Target, a bacterial response regulator transcription factor: MKRILIVTQHADNFSKLAMGLSAEKANDIIWVNSVAAARSAAFSLLDLIIIDENLEGRSGLSIAKDMIRVNALAQLALVSELSPEEFHEAAEGLGVLAKLPPHPDEKDAERLLNALMALS
Starting binder, a 63-residue minibinder and the first reference: SFRAAVEAFVDYRVDKYEEFARKTGRRPSAVSDRIEALREYARENPDRVYEELRREVEERLLQ

Every structure and every binding outcome described here is computed; none of it has been measured in a laboratory.

Q: Relative to the reference, is the R13E design a tighter or a looser binder of the target?

A: Looser, and by a large margin, in the prediction. Arg13 sits on the binder's first helix, where its side chain hydrogen-bonds to the backbone of the target's Leu73. Glu13 finds no steady partner, and Phe20 nearby loses its packing on the target's Leu97. Reversing the charge while giving up all contact at this position probably explains the drop. The starting binder remains the reference.

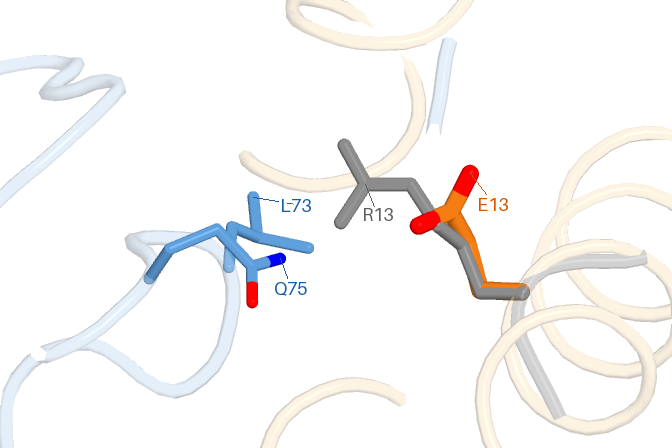
R13E beside the target's Leu73 and Gln75, with the old side chain in gray, the new one in orange and the target's residues in blue. These views use one predicted model apiece and draw its polar contacts as dashes; a bond that most other predictions lack is treated as absent in the text.

Q: Would Y41N/E52Y make the binder hold the target more firmly?

A: Yes, more firmly, by prediction, and this design becomes the reference. On helix 2, Tyr41 packs against the target's Asn71, Ala72 and Leu73; Asn41 keeps only Ala72 but hydrogen-bonds to the backbone of Arg69 and Ala72. On helix 3, Glu52 lies near the target's Asp47, a like charge. Tyr52 instead packs on Leu45, Leu46 and Leu73 and hydrogen-bonds to Asn71 and the backbone of Leu46. Swapping a repelled acid for an aromatic with several partners may help, but the two substitutions aren't separated.

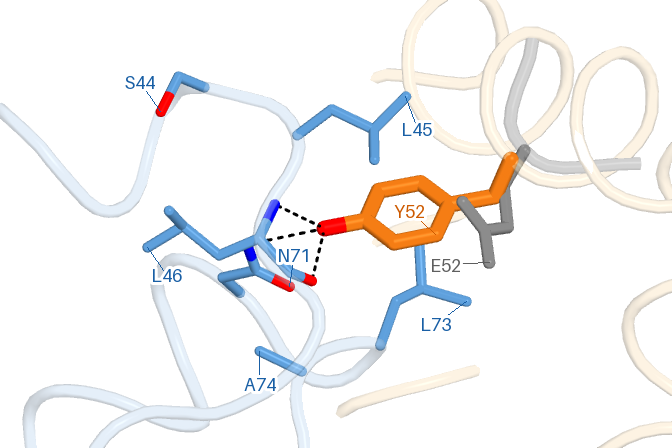
E52Y among the target's Leu45, Leu46, Asn71 and Leu73.

Q: Is the F9I/R48A design worth pursuing for binding?

A: No, it is predicted to bind far worse, so the reference stays. Arg48, on helix 3, hydrogen-bonds to the backbone of the target's Ala42 and Val70 and packs on Phe43 and Asn71. Ala48 just grazes Leu73. On helix 1, Phe9 makes only slight contact with Leu73, and Ile9 makes none that lasts. Alanine is probably too small to replace what arginine does, though Ile9 could share the blame.

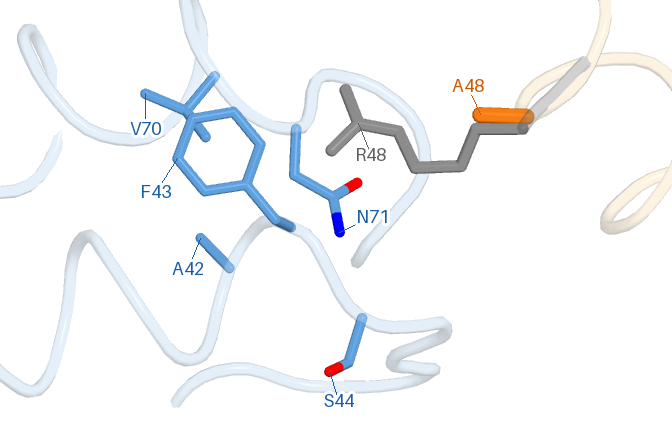
R48A near the target's Ala42, Phe43, Val70 and Asn71.

Q: Compare the R13F/V31L/R34T design with the reference: which binds the target more tightly?

A: The reference does, by a wide predicted margin, and it is kept. There, Arg13 hydrogen-bonds to the backbone of Leu73, Val31 lightly touches Gly93 and Gly95, and Arg34 hydrogen-bonds to the backbone of Ala72, Ala74 and Leu94 while packing on Leu76. The model can't place the variant reliably on the target, so its new contacts can't be read and no single substitution can be singled out.

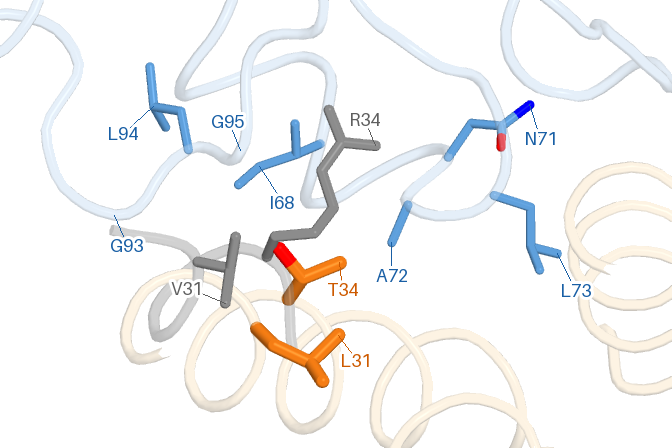
R34T and V31L, with the variant laid onto the earlier design's pose, near the target's Ala72, Gly93, Leu94 and Gly95.

Q: Relative to the reference, does N45H/R48L/R55E give a tighter or a looser binder?

A: Neither; predicted affinity is about level, and the reference stays. His45, in a loop, lightly touches Phe43 and Val70, where Asn45 had no steady contact. Leu48 gives up arginine's backbone hydrogen bonds but packs on Ser44 and Asn71. Arg55 forms a salt bridge with the target's Asp47; Glu55 forms one with Arg3 instead, and both pack on Leu45. Finding an oppositely charged partner may be what lets position 55 change sign without an overall penalty.

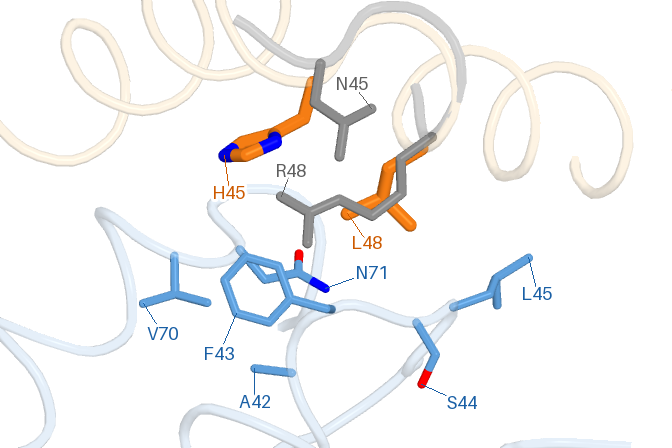
R48L and N45H near the target's Phe43, Ser44, Val70 and Asn71.

Q: Would R13K/Y17W/R34K make the binder hold on more firmly?

A: Yes, the prediction says more firmly, and this design becomes the reference. Lys13 packs on Leu73 rather than hydrogen-bonding to its backbone. Trp17, also on helix 1, packs on Leu73 where Tyr17 packed on Gln75. On helix 2, Lys34 trades arginine's set of hydrogen bonds for ones to Gln75 and the backbone of Gly95, and it packs on Leu94 and Gly95. Extra nonpolar contact with Leu73 is a plausible gain, but the three substitutions can't be ranked.

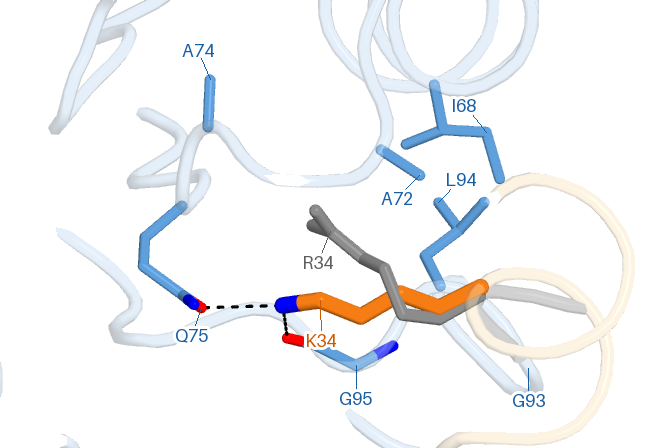
R34K near the target's Ala72, Gln75, Leu94 and Gly95.

Q: Is the E40H design worth pursuing for binding?

A: Not for binding; it is predicted to be about unchanged, so the reference stays. Glu40, on helix 2, forms a salt bridge with the target's Arg69. His40 only brushes that residue. Since the substitution stands alone, the salt bridge seems to contribute little to predicted affinity.

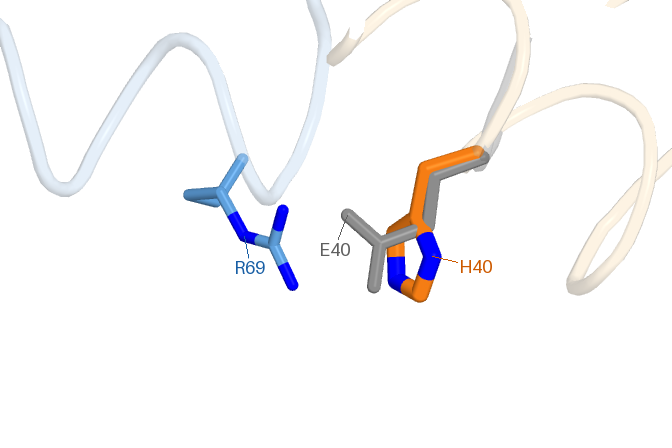
E40H beside the target's Arg69.

Q: Compare the E36F/E51D design with the reference: which binds the target more tightly?

A: The reference does, by a plain predicted margin, and it is retained. Glu36, on helix 2, makes slight contact with Arg69, while Phe36 has no steady contact. On helix 3, Asp51 still packs on Leu45, as Glu51 did. Elsewhere, Lys13 and Trp17 lose their packing on Leu73, although Tyr12 and Lys13 gain hydrogen bonds to the backbone of Ser120 and Leu119. The contacts at the two substituted positions don't account for the result.

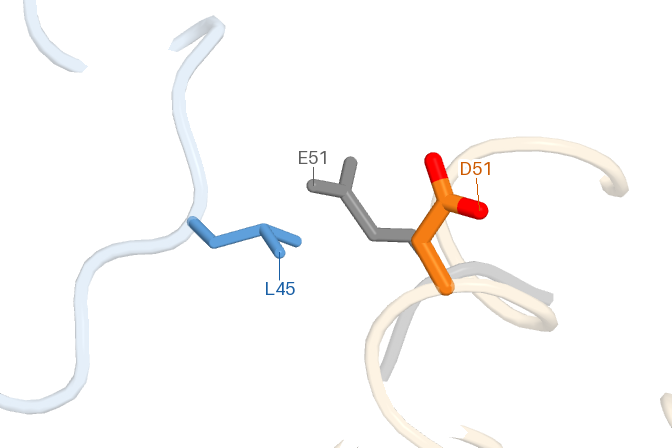
E51D beside the target's Leu45.

Q: Relative to the reference, is the E40Y design a tighter or a looser binder?

A: Neither; its predicted affinity roughly matches, and the reference is unchanged. Tyr40 replaces the salt bridge to Arg69 with packing against the same residue. An aromatic ring can lie comfortably against arginine, which may offset the lost charge pairing.

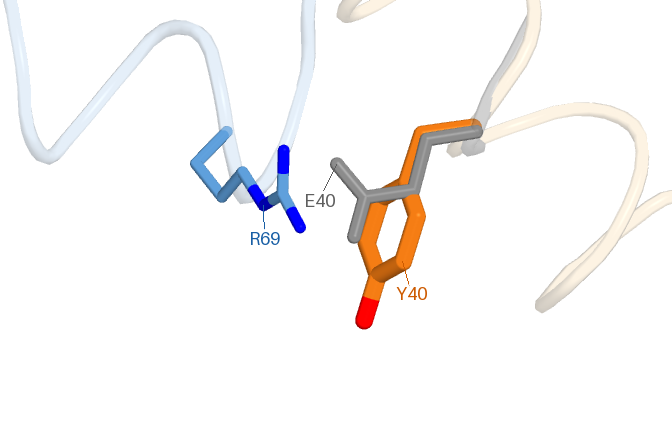
E40Y beside the target's Arg69.

Q: Would F9V/K34R/E36Y make the binder hold the target more firmly?

A: No, far less firmly in the prediction, so the reference stays. Phe9 packs on Leu73; Val9 has no steady contact. Arg34 hydrogen-bonds to the backbone of Ala72, Ala74 and Leu94, but the bonds Lys34 makes to Gln75 and Gly95 are gone. Tyr36 finds no steady partner. Lys16 also loses its contacts with Leu119 and Ser120. Valine's smaller side chain may leave Leu73 less covered, though the trial can't isolate that effect.

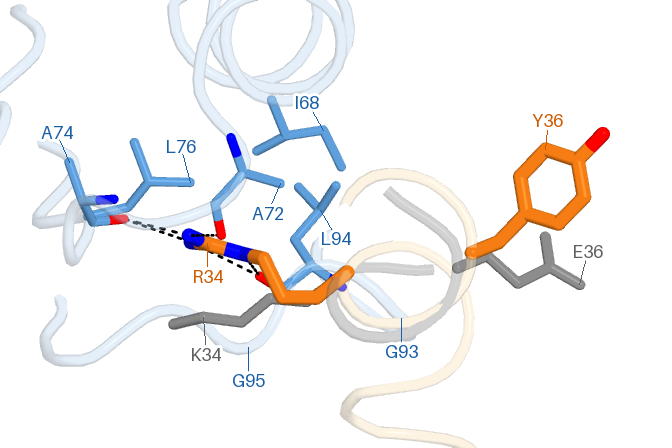
K34R and E36Y near the target's Ala72, Ala74, Leu94 and Gly95.

Q: Is the K13Q/L38N/E40Q design worth pursuing for binding?

A: No, it is predicted to bind worse, and the reference is kept. Gln13 and Asn38 still pack on Leu73, as Lys13 and Leu38 do. Gln40 loses the salt bridge with Arg69, a loss that E40H and E40Y each absorb. A polar asparagine against a nonpolar leucine is a more likely weakness, but it is not tested alone.

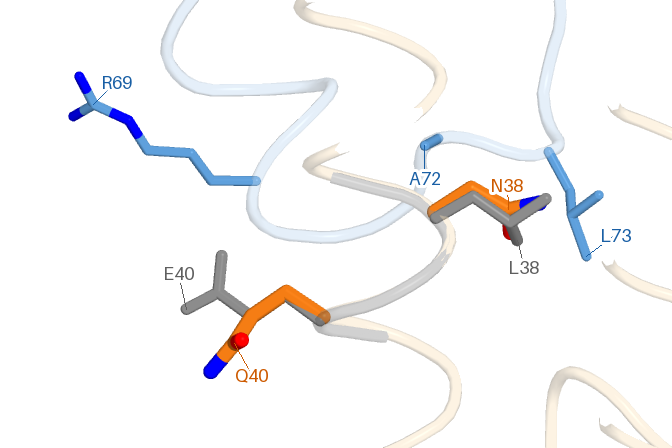
L38N and E40Q near the target's Arg69, Ala72 and Leu73.

Q: Compare the N41M design with the reference: which binds the target more tightly?

A: The N41M design, according to the prediction, and it becomes the reference. Asn41 hydrogen-bonds to the backbone of Arg69 and Ala72. Met41 gives up both bonds and packs across Asn71, Ala72 and Leu73. Because this is the only substitution, the gain belongs to it, and the longer nonpolar side chain probably suits this surface better. Phe20 also picks up packing on Ala115.

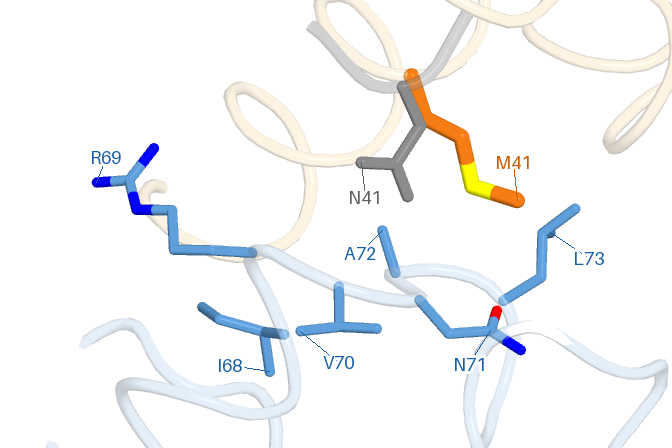
N41M near the target's Arg69, Asn71, Ala72 and Leu73.

Q: Relative to the reference, is the K16E/S32P/R48E design tighter or looser?

A: Looser, with a large predicted loss, so the reference stays. Lys16, on helix 1, packs on Leu119 and hydrogen-bonds to the backbone of Ser120; Glu16 has no steady contact. Arg48's hydrogen bonds to the backbone of Ala42 and Val70 disappear, leaving Glu48 a light touch on Phe43. Ser32 only grazes Gly93, and Pro32 makes no lasting contact. The two charge reversals look costly, but proline arrives with them and its share is unknown.

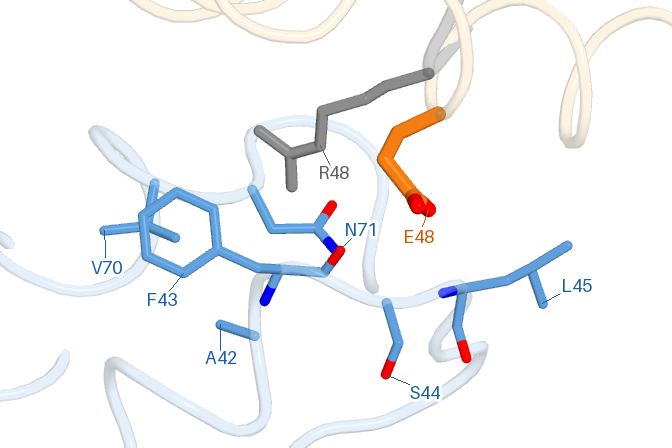
R48E near the target's Ala42, Phe43, Ser44 and Val70.

Q: Would R48L/R55K make the binder hold on more firmly?

A: No, about as firmly as before, by prediction, and the reference stays. Leu48 loses the backbone hydrogen bonds but packs on Phe43, Ser44 and Leu45. Lys55 keeps arginine's salt bridge with Asp47 and packing on Leu45, and adds a hydrogen bond to the backbone of Met1. Leucine's nonpolar contacts may make up for the bonds lost at position 48.

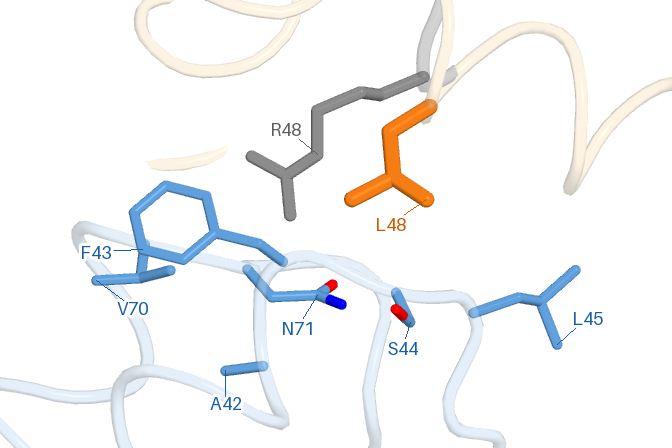
R48L near the target's Phe43, Ser44, Leu45 and Val70.

Q: Is the K34V/A37Y design worth pursuing for binding?

A: No, it is predicted to bind far worse, and the reference is kept. Lys34's hydrogen bonds to Gln75 and Gly95 and its packing on Leu94 all vanish, with Val34 barely meeting Ala72. Ala37 packs on Ile68, but Tyr37 only skims Ala72. Phe9 and Met41 lose contacts too. Valine can't form side-chain hydrogen bonds, a likely part of the loss, while the bulkier Tyr37 may also matter.

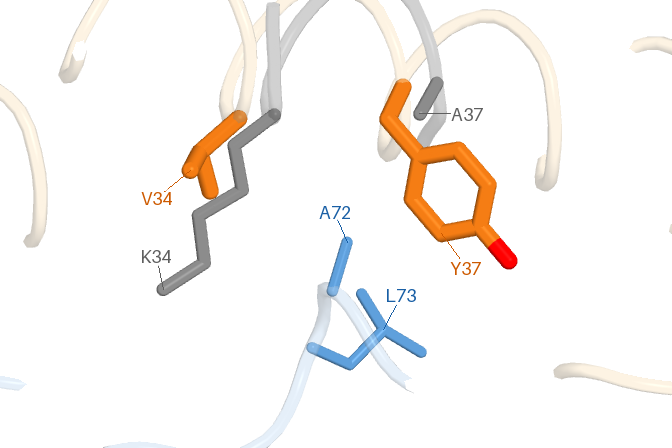
K34V and A37Y, with the old binder laid onto the new pose, near the target's Ala72 and Leu73.

Q: Compare the R26K/A37K/E40K design with the reference: which binds more tightly?

A: Neither; they look equivalent in the prediction, so the reference stays. Lys26, in the loop before helix 2, packs on His88 just as Arg26 does. Lys37 keeps Ala37's packing on Ile68 and extends it to Arg69. Lys40 loses the salt bridge with Arg69 and has no steady contact. The preserved packing at positions 26 and 37 may be what holds the design level.

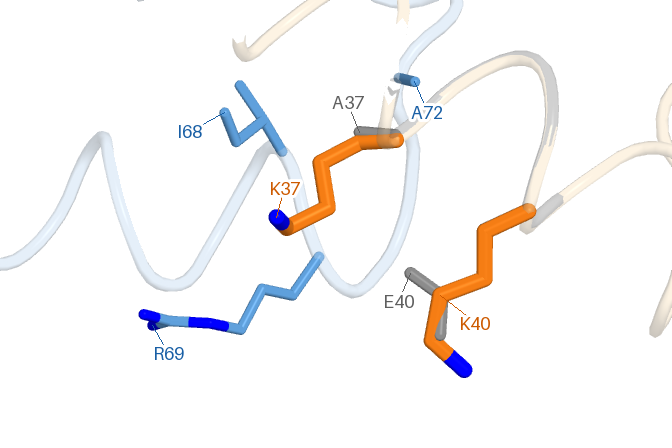
A37K and E40K near the target's Ile68, Arg69 and Ala72.

Q: Relative to the reference, is the S29M/A30G/L38I design tighter or looser?

A: Looser, by a plain predicted margin, and the reference stays. At the start of helix 2, Ser29 hydrogen-bonds to Glu92, and the backbones of Ser29 and Ala30 bond with the backbone of the target's Gly93 to Gly95 stretch. With Met29 and Gly30, those bonds are gone. Ile38 still packs on Leu73 and adds Ala72. Losing the hydrogen bonds probably hurts, though which substitution is responsible remains open.

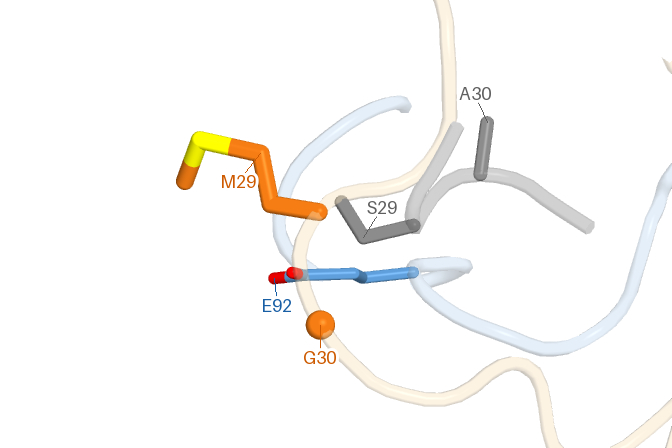
A30G and S29M, with the old binder laid onto the new pose, near the target's Glu92.

Q: Would K13M/R48Q make the binder hold the target more firmly?

A: No, about as firmly as before, the prediction suggests, and the reference is unchanged. Met13 keeps lysine's packing on Leu73 but loses its hydrogen bond to the backbone of Leu119. Gln48 keeps both of arginine's bonds to the backbone of Ala42 and Val70 while losing the packing on Phe43. Each new side chain preserves part of the old role, which may be enough.

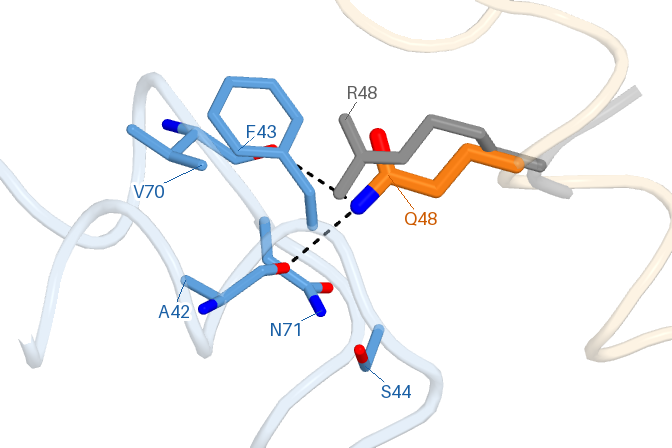
R48Q near the target's Ala42, Phe43, Val70 and Asn71.

Q: Is the R26H/S32L design worth pursuing for binding?

A: Not for binding; predicted affinity is about the same, and the reference stays. His26 still packs on the target's His88, and Leu32 touches Gly93 as lightly as Ser32 does. With the contacts so little altered, a level result is unsurprising.

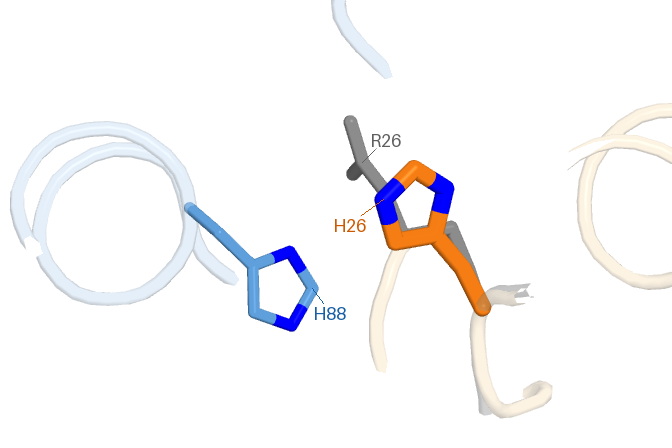
R26H beside the target's His88.

The best design overall is therefore the one carrying R13K/Y17W/R34K/Y41M/E52Y relative to the start, and it is predicted to bind far better than the starting binder.

Final design: SFRAAVEAFVDYKVDKWEEFARKTGRRPSAVSDKIEALREMARENPDRVYEYLRREVEERLLQ

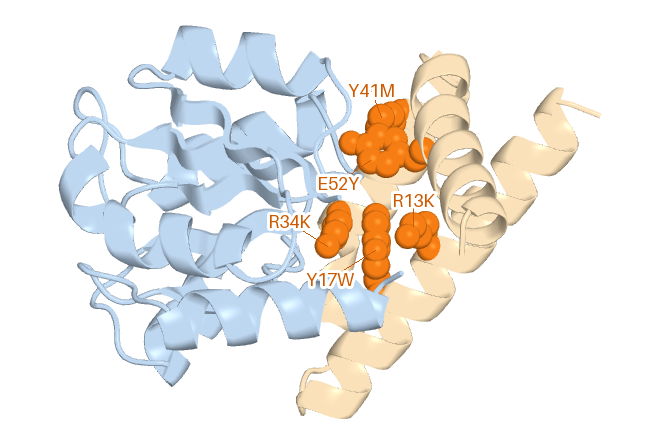
The whole final complex, with the target in pale blue, the binder in pale orange and the side chains that differ from the start as orange spheres.

What does this target want from a binder? The predictions favor broad, mostly nonpolar cover over the loop around Leu73. Phe9, Lys13, Trp17, Leu38, Met41 and Tyr52 all pack there in the final model. Position 41 offers the clearest lesson, since methionine beats asparagine in a single substitution. Tyr52 and Trp17 arrive in improved designs, but alongside other changes. At position 13, lysine or methionine appears workable, while glutamate alone is costly.

The second need is hydrogen bonding along the target's Glu92 to Gly95 loop, carried by Ser29, Ala30, Asp33 and Lys34 at the start of helix 2. Lysine is the favored choice at 34: the designs that replace it with arginine or valine are much weaker, though always with other substitutions present. Changing 29 and 30 together also looks unwise.

Position 48 wants a side chain with reach. Arginine, leucine and glutamine all sit in designs of similar predicted strength, whereas alanine and glutamate appear in much weaker ones. Lys16 is best left basic, with the caution that K16E was tried only in company.

Other places are forgiving. Position 40 accepts histidine or tyrosine on its own, position 26 keeps its packing with arginine, lysine or histidine, and position 55 tolerates either charge when a partner is in reach. The predictions favor spending effort on Leu73 and the Gly93 loop first, and avoiding acids at 13 and, more tentatively, at 16 and 48.